Designing a minibinder for a Weeksellaceae metallophosphoesterase

A protein surface that mixes greasy and charged side chains poses a chemical problem: a binder must cover the first kind without stranding the second away from water. Here an 84-residue minibinder faces such a site on a metallophosphoesterase from Weeksellaceae. All structures and binding changes are computed predictions, not measurements.

Target sequence: MQEIPTSAQKELSGLRQKSKNIPVIYILGNHEYYKGSYPKTLNKIKSAAENTNIRVLEDSFLDIGDIRFHGCTLWTDFALFGNSVEAGMYCQPKMNDYKMIKRDPSYSKMRTVDTFKIHQFSKHWLNESLENSTKEKNIVVTHHAPSLLSVPDNFKNDLLTSAYASNLDDFITKHQPDFWIHGHIHAPSRYSIGKTEVICNPHGYLDDPDNGYDRELIIET

Starting binder sequence: MVDRIIEIGDILNSPLPESEKLKQFNKFIKEFPIKEIVNGAKAFLDEFNEEQRELLLDNLEDVDDPFTLQWIIKGQIKIYRQNR

Predicted structure:
């Protein structure tokens, strides 16, 4: 049976230690799957978080008081700059995501077609989850960025950016969640799309101390 | 099969309404099993250089759903037309 990747084990231990009395929402990013597999690694991390203050969300929600948190990794459809198949072909040989993550049950290497499919499922789920919410305040939490607006100017013309962000501006305008919080981009940002505030917290890479991220971002409501 | 894939790919990349594109694609996948269409798409890869062929062939591994197949065909034909 496959074990939880070492990086995910370290992240879980740190979150428990630093946040034991406060609910913590945990979204798996691409690095949590390294040397593991989709979706088996997710299921193992969920099991490891049982009976803790950590709530792992993937295509699922959690209610805290009058707030519903809607969570998924998200990935991207590679369509940010046009032909998503072409962008996927460009990204696949250049990214560790497609070298170090396996897909179940075949245990073959993850491909851009696979994360494209995951993105489409998560986007559909998120649409339904936001439409069905009975809560006054709704917060979306993802790993990958929902908009090119999260991307620093010097990367906005880089085709690799199609693997980091998708174009969900119209989706956000349609649903108007109160906040959309994401990681993955190594530059913090905050901006609005309609009434939605989109916040990038780049917490995730221990060996990148100058990226301006908040290591202990915890959303209290 | 290759000619049909080019035809469908051109439709998917055209300015036609999305509802018409979906109608044409659904008709195509009702006419042929997905595995047969996948095999045709693999045969079409002879039109691509070796690097492109390797990556596009990888995308076709284990394809068994219409949505993914539509995405692949649209992208393959767009790349093919850009190379001409």
């Amino acid at each position: 049976m496959q074990e939880i990747p070492t990086s995910a084990q370290k992240e879980l231990s740190g979150l428990r230690q630093k946040s034991k009395n406060i609910p913590v929402i945990y979204i798996l990013g691409n690095h949590e799957y390294y040397k593991g597999s989709y979706p088996k690694t997710l299921n193992k991390i969920k099991s490891a978080a049982e009976n803790t203050n950590i709530r792992v969300l993937e295509d699922s929600f959690l209610d805290i008081g009058d707030i519903r948190f809607h969570g998924c990794t998200l990935w991207t459809d590679f369509a940010l700059f046009g032909n998503s198949v072409e962008a996927g072909m460009y990204c696949q040989p250049k990214m560790n995501d497609y070298k170090m993550i396996k897909r179940d049950p075949s245990y073959s290497k993850m491909r851009t077609v696979d994360t494209f499919k995951i993105h489409q499922f998560s986007k559909h789920w998120l649409n339904e989850s936001l439409e069905n919410s009975t809560k006054e305040k709704n917060i979306v939490v993802t790993h990958h960025a929902p908009s090119l607006l999260s991307v620093p100017d010097n990367f906005k013309n880089d085709l690799l950016t199609s693997a980091y962000a998708s174009n969900l501006d119209d989706f956000i305008t349609k649903h108007q969640p109160d906040f959309w919080i994401h990681g993955h981009i190594h530059a913090p940002s905050r901006y609005s799309i309609g009434k939605t505030e989109v916040i990038c917290n780049p917490h995730g890479y221990l060996d990148d101390p100058d990226n301006g991220y908040d290591r202990e971002l915890i959303i209290e409501t | 099969m290759v000619d049909r894939i080019i035809e469908i790919g051109d439709i998917l990349n055209s300015p036609l309404p999305e509802s018409e594109k979906l109608k044409q694609f659904n008709k195509f996948i009702k006419e042929f099993p997905i595995k047969e269409i996948v095999n045709g798409a693999k045969a079409f890869l002879d039109e691509f250089n070796e690097e492109q062929r390797e990556l596009l062939l990888d995308n076709l591994e284990d394809v068994d759903d219409p949505f993914t197949l539509q995405w692949i065909i649209k992208g393959q034909i767009k790349i093919y037309r850009q190379n001409r």

The starting design is the first running best. Each mutant is built on the running best and compared with it, and mutations carry forward only when they improve on it.

What happens when D62L and D65L make two binder loop residues hydrophobic? Asp62 forms a salt bridge with target Arg103, and Asp65 with target Lys117. The modelled interaction gets much weaker. No reliable binding arrangement emerges, plausibly because leucine cannot pair with either positive charge.

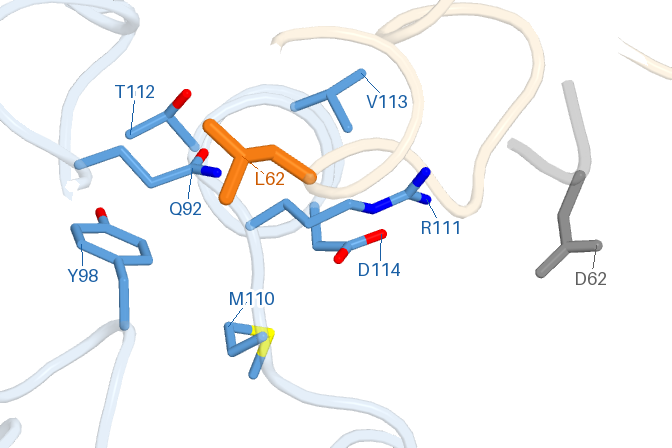
D62L overlaid on the earlier pose, with the old side chain gray, the new one orange, and target residues including Gln92, Arg111 and Val113 blue. Dashes in these pictures mark polar contacts in a single prediction; some don't hold up in repeat predictions, and the text doesn't count them.

How does the binder respond to the smaller side chains of D58S and W71N? Asp58 hydrogen-bonds to target Gln92 and contacts Arg111, while Trp71 covers target Ser84, Val85, Val113 and Phe116. Predicted binding is about unchanged. Ser58 keeps a backbone hydrogen bond with Arg111, and Asn71 still reaches Ser84 and Phe116. A new salt bridge from binder Asp64 to target Lys117 may help offset the lost packing.

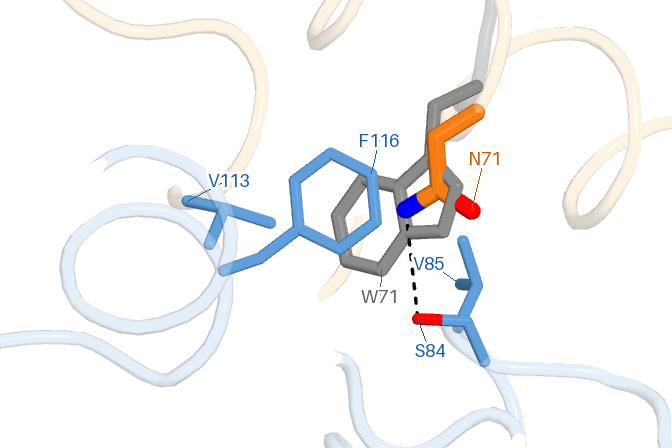
W71N beside target Ser84, Val85, Val113 and Phe116.

What do L56G and D65Y do together? Leu56, in binder helix 4, rests against target Met89, and Asp65 pairs with target Lys117. They are predicted to weaken binding greatly, and the binder cannot be placed with confidence. Glycine may loosen the helix, while tyrosine removes a complementary charge.

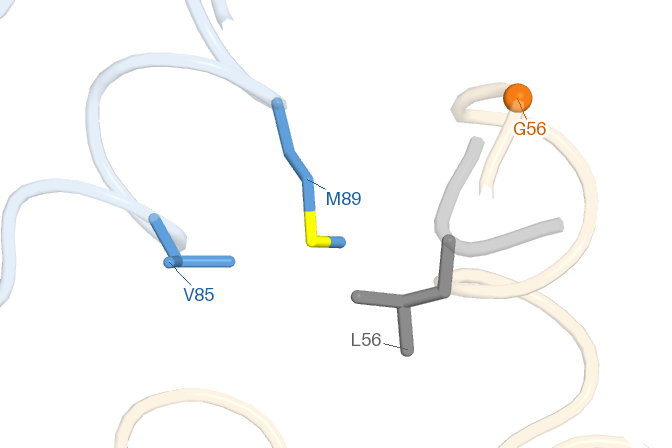
L56G overlaid on the earlier pose, near target Val85 and Met89.

How does helix 5 take F67W and I79E? Binder Phe67 lies against target Phe116 and Gln120, and Ile79 against target Glu86. The modelled interaction becomes far weaker, with no dependable pose. The larger ring may crowd its neighbors, or the new glutamate may repel Glu86.

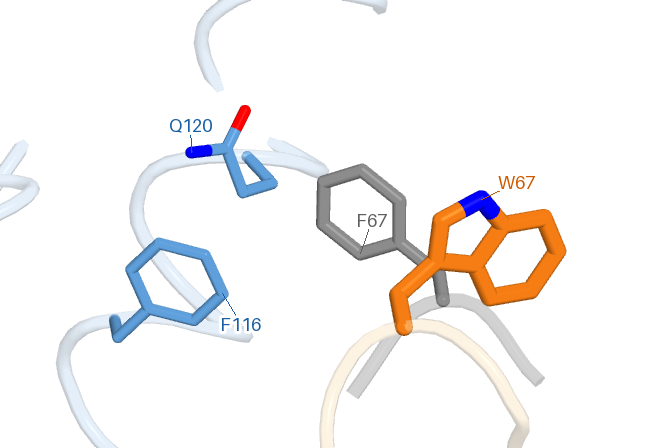
F67W with target Phe116 and Gln120.

What follows from L55A and D58Y in helix 4? Leu55 touches target Met89, and Asp58 meets target Gln92 and Arg111. The modelled interaction stays about level. Ala55 now touches target Pro93, and Tyr58 lies against target Gln92 and Lys109. New contacts, including a salt bridge from binder Glu51 to target Lys94, may balance the lost hydrogen bonds.

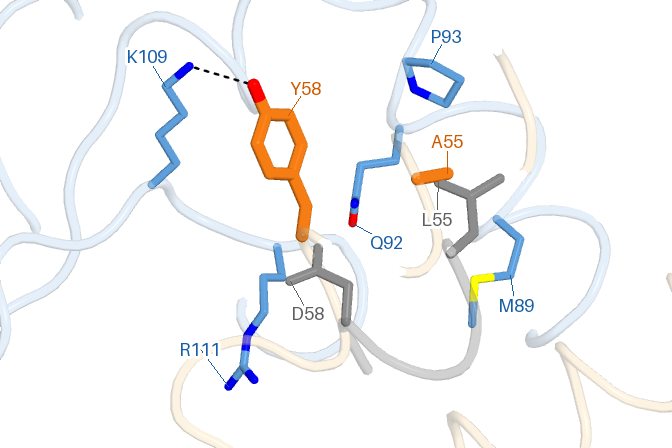
D58Y and L55A among target Met89, Gln92, Pro93, Lys109 and Arg111.

What if L55K adds a charge in helix 4 while K78F removes one in helix 5? Leu55 sits against target Met89, and Lys78 against target Asn83. The pair is predicted to strengthen binding greatly, and this mutant becomes the running best. The binder shifts: Phe78 lies against target Glu86, while Lys55 only grazes target Pro93. Binder Asp58 gains a salt bridge to target Lys109, and binder Asn59 gains hydrogen bonds with target Gln92 and Arg111. The new seating may explain the gain, though this mutant cannot separate the two mutations.

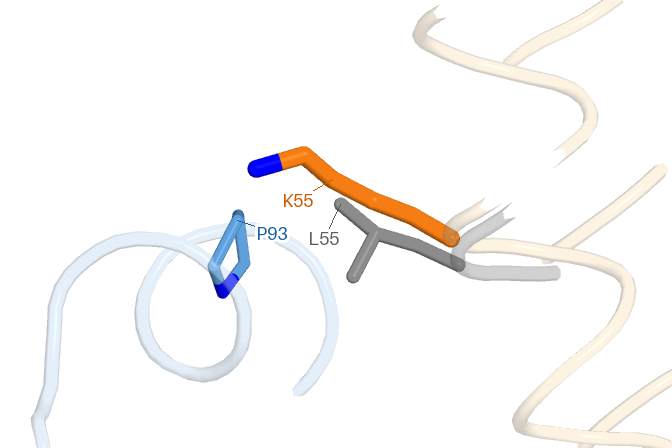
L55K near target Pro93, with the old binder overlaid on the new pose.

How do D62W and F67E fare? Asp62 bonds with target Arg103 and Ser106, while Phe67 nestles against target Val113, Phe116 and Lys117. The modelled interaction gets much weaker. No trustworthy pose remains, perhaps because one mutation breaks a salt bridge and the other puts a charge on a hydrophobic patch.

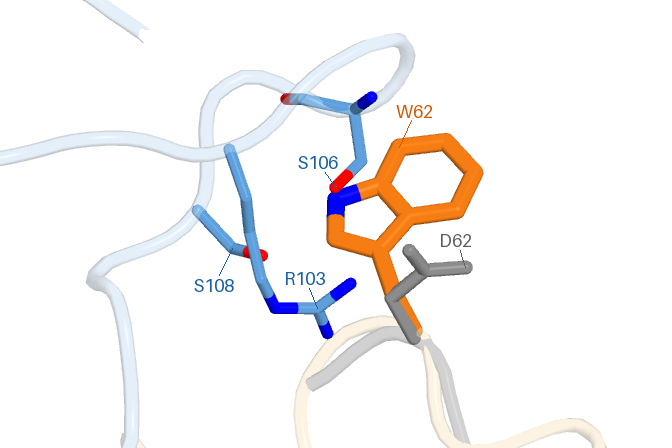
D62W overlaid on the earlier pose, beside target Arg103, Ser106 and Ser108.

What comes of introducing methionines through A41M and Q76M? Ala41, in helix 3, has no consistent target contact, and Gln76, in helix 5, just brushes target Met89. The mutations are predicted to weaken binding sharply. Neither methionine gains a contact, and binder Asp58 loses its salt bridge to target Lys109 amid other rearrangements. These contacts do not readily explain so large a loss.

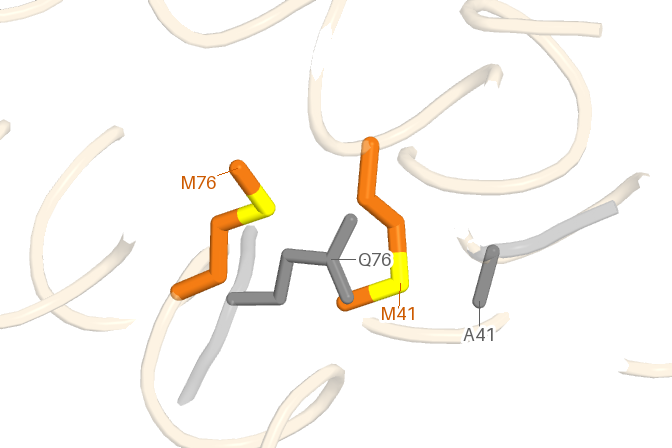
Q76M and A41M, with no target residue close enough to be drawn.

What is the effect of K55L, which restores leucine, together with K74Y in helix 5? Lys55 skims target Pro93, and Lys74 leans on target Val85. The modelled interaction gets stronger, making this the running best, with Phe78 retained. Leu55 fits against target Met89, Gln92 and Pro93. Tyr74 keeps the Val85 contact and hydrogen-bonds to target Asn83 and Glu86. Fuller packing at either position could account for the gain.

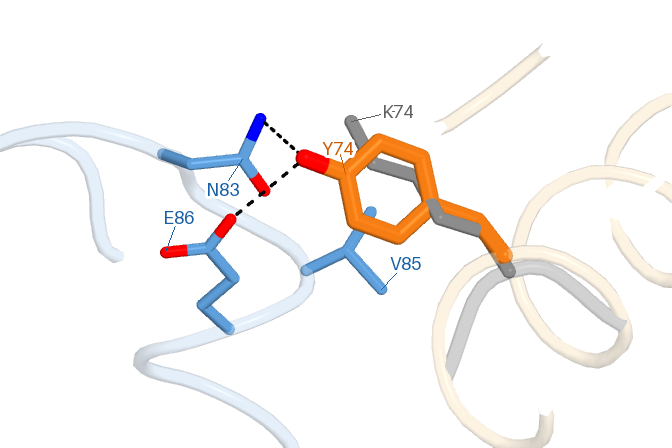
K74Y beside target Asn83, Val85 and Glu86.

What happens when E61Y and D62Q neutralize two loop acids? Glu61 hydrogen-bonds with target Arg103, Ser108 and Arg111, and Asp62 engages target Arg103 and Ser106. Predicted binding hardly moves. Tyr61 rests on Ser108, and Gln62 makes a backbone hydrogen bond with Arg111. The Arg103 salt bridge thus seems dispensable here, perhaps because position 62 stays polar.

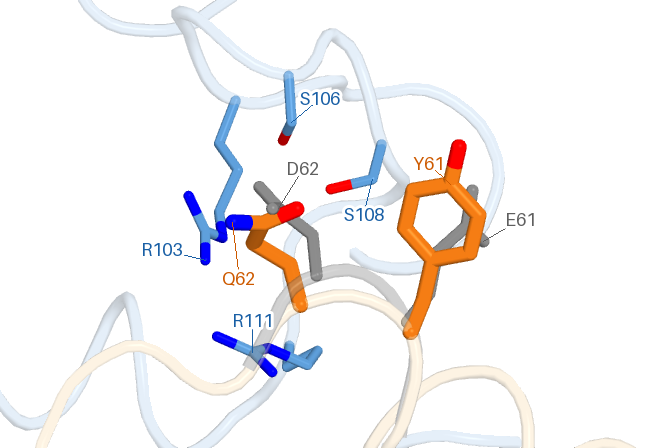
D62Q and E61Y with target Arg103, Ser106, Ser108 and Arg111.

Where do Q70R and the reversal Y74K lead? Gln70, in helix 5, makes no lasting target contact, whereas Tyr74 spans target Asn83, Val85 and Glu86. The modelled interaction is about as strong as before, so the running best keeps Tyr74. Arg70 finds no steady partner, and Lys74 touches only Val85. Unless Arg70 compensates indirectly, the tyrosine's hydrogen bonds add little, suggesting that Leu55 mattered more in the earlier gain.

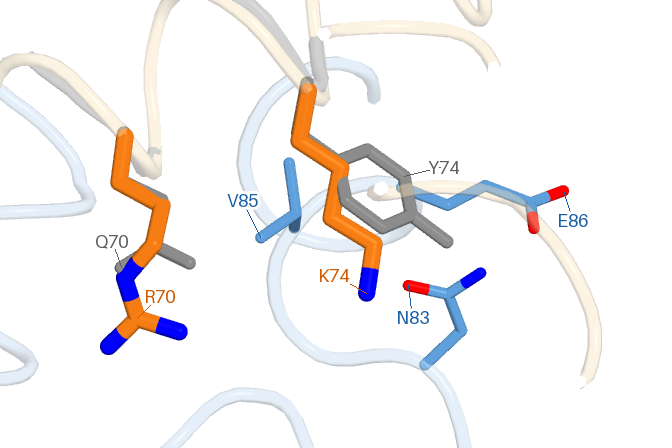
Y74K and Q70R, shown with target Asn83, Val85 and Glu86.

How does helix 4 handle the neighboring rings of D58F and N59Y? Asp58 pairs with target Lys109, while Asn59 touches target Met89 and hydrogen-bonds with Gln92 and Arg111. The change is predicted to weaken binding greatly. Tyr59 actually reaches more of the target, adding Thr112 and Val113, but Phe58 meets Lys109 without a salt bridge and binder Glu61 loses contacts. Those losses may outweigh the added packing.

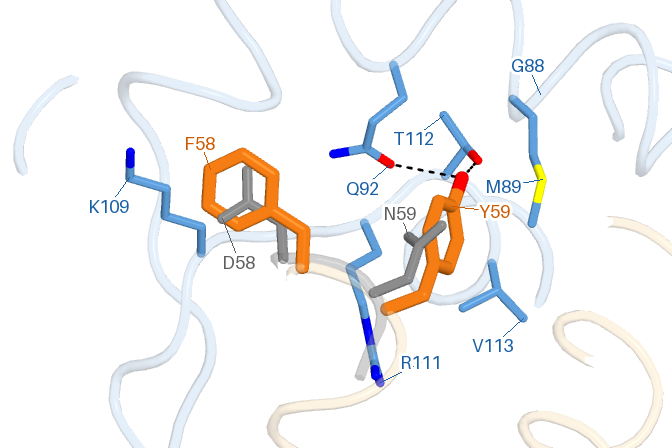
N59Y and D58F among target Met89, Gln92, Lys109, Arg111, Thr112 and Val113.

What if leucine and phenylalanine trade places through L55F and F78L? Leu55 contacts target Met89, Gln92 and Pro93, and Phe78 contacts target Glu86. The modelled interaction gets weaker. Both new residues keep the same partners, but binder Asn59, Glu61 and Tyr74 each lose some packing, which suggests a poorer fit of shapes.

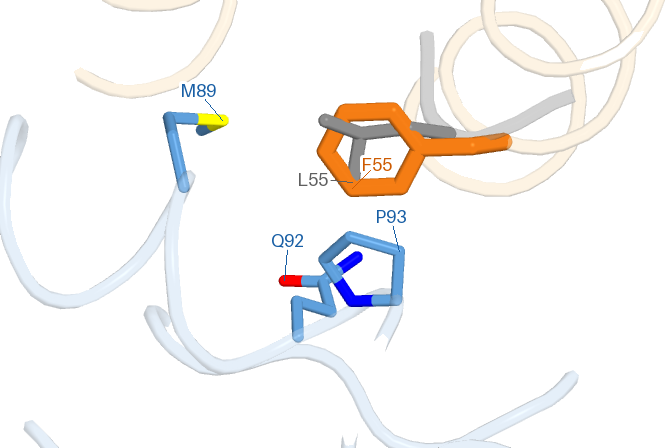
L55F with target Met89, Gln92 and Pro93.

What results from D65Q and W71M? Asp65 pairs with target Lys117, and Trp71 spreads over target Ser84, Val85, Thr112, Val113 and Phe116. Predicted binding becomes far weaker, and no pose is convincing. Since asparagine was tolerated at position 71 in an earlier background, the lost charge at 65 is the likelier cause, although neither mutation is tested alone.

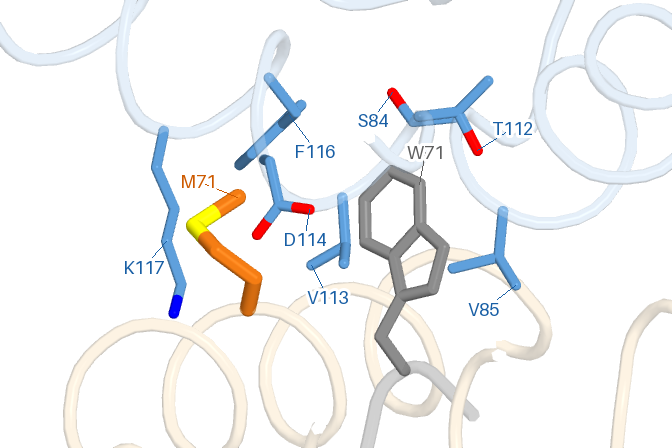
W71M overlaid on the earlier pose, near target Ser84, Val85, Val113, Phe116 and Lys117.

How do N59L and V63D affect the interface? Asn59 contacts target Met89, Gln92 and Arg111, while the binder's loop residue Val63 only just reaches Arg111. The modelled interaction weakens greatly. Leu59 keeps Met89 and Arg111 but cannot make the side-chain hydrogen bond to Gln92, and Asp63 has no stable target partner. The missing bond or a rearranged loop may be responsible, despite new salt bridges from binder Glu61 and Asp64.

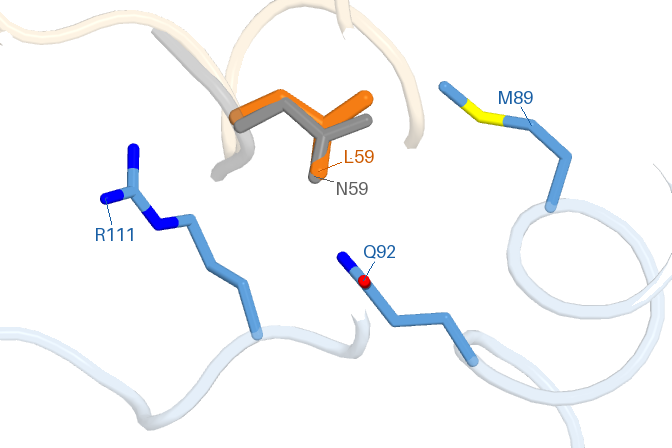
N59L beside target Met89, Gln92 and Arg111.

The best design overall carries K74Y and K78F, with Leu55 restored, and is predicted to bind much more strongly than the start.

Final binder sequence: MVDRIIEIGDILNSPLPESEKLKQFNKFIKEFPIKEIVNGAKAFLDEFNEEQRELLLDNLEDVDDPFTLQWIIYGQIFIYRQNR

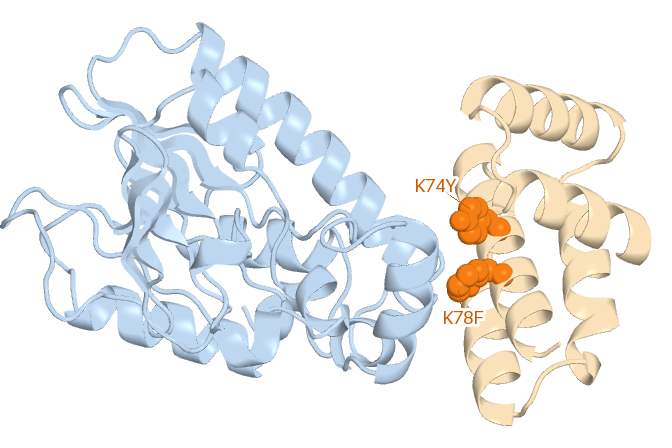
The final complex, with the target pale blue, the binder pale orange, and the side chains changed by K74Y and K78F as orange spheres.

For this target, the predictions favor hydrophobic packing from two helices, supported by polar contacts. Binder Leu55 covers target Met89 and Pro93, binder Phe67 and Trp71 cover the patch around target Val113 and Phe116, and binder Phe78 rests against target Glu86. Phenylalanine at 78 is the likeliest source of the large gain, while position 74 appears to accept tyrosine or lysine. Among polar positions, the predictions favor aspartate at 65 facing target Lys117, aspartate at 58 facing target Lys109 in the final pose, asparagine at 59 for target Gln92, and a polar residue at 62.

They disfavor removing the charge at 65, placing large hydrophobic residues at 62, putting rings at both 58 and 59, and adding acids at 63, 67 or 79. Glycine at 56 and methionines at 41 and 76 also accompany large predicted losses. Because every mutant changes two positions, each preference for a single residue remains an inference.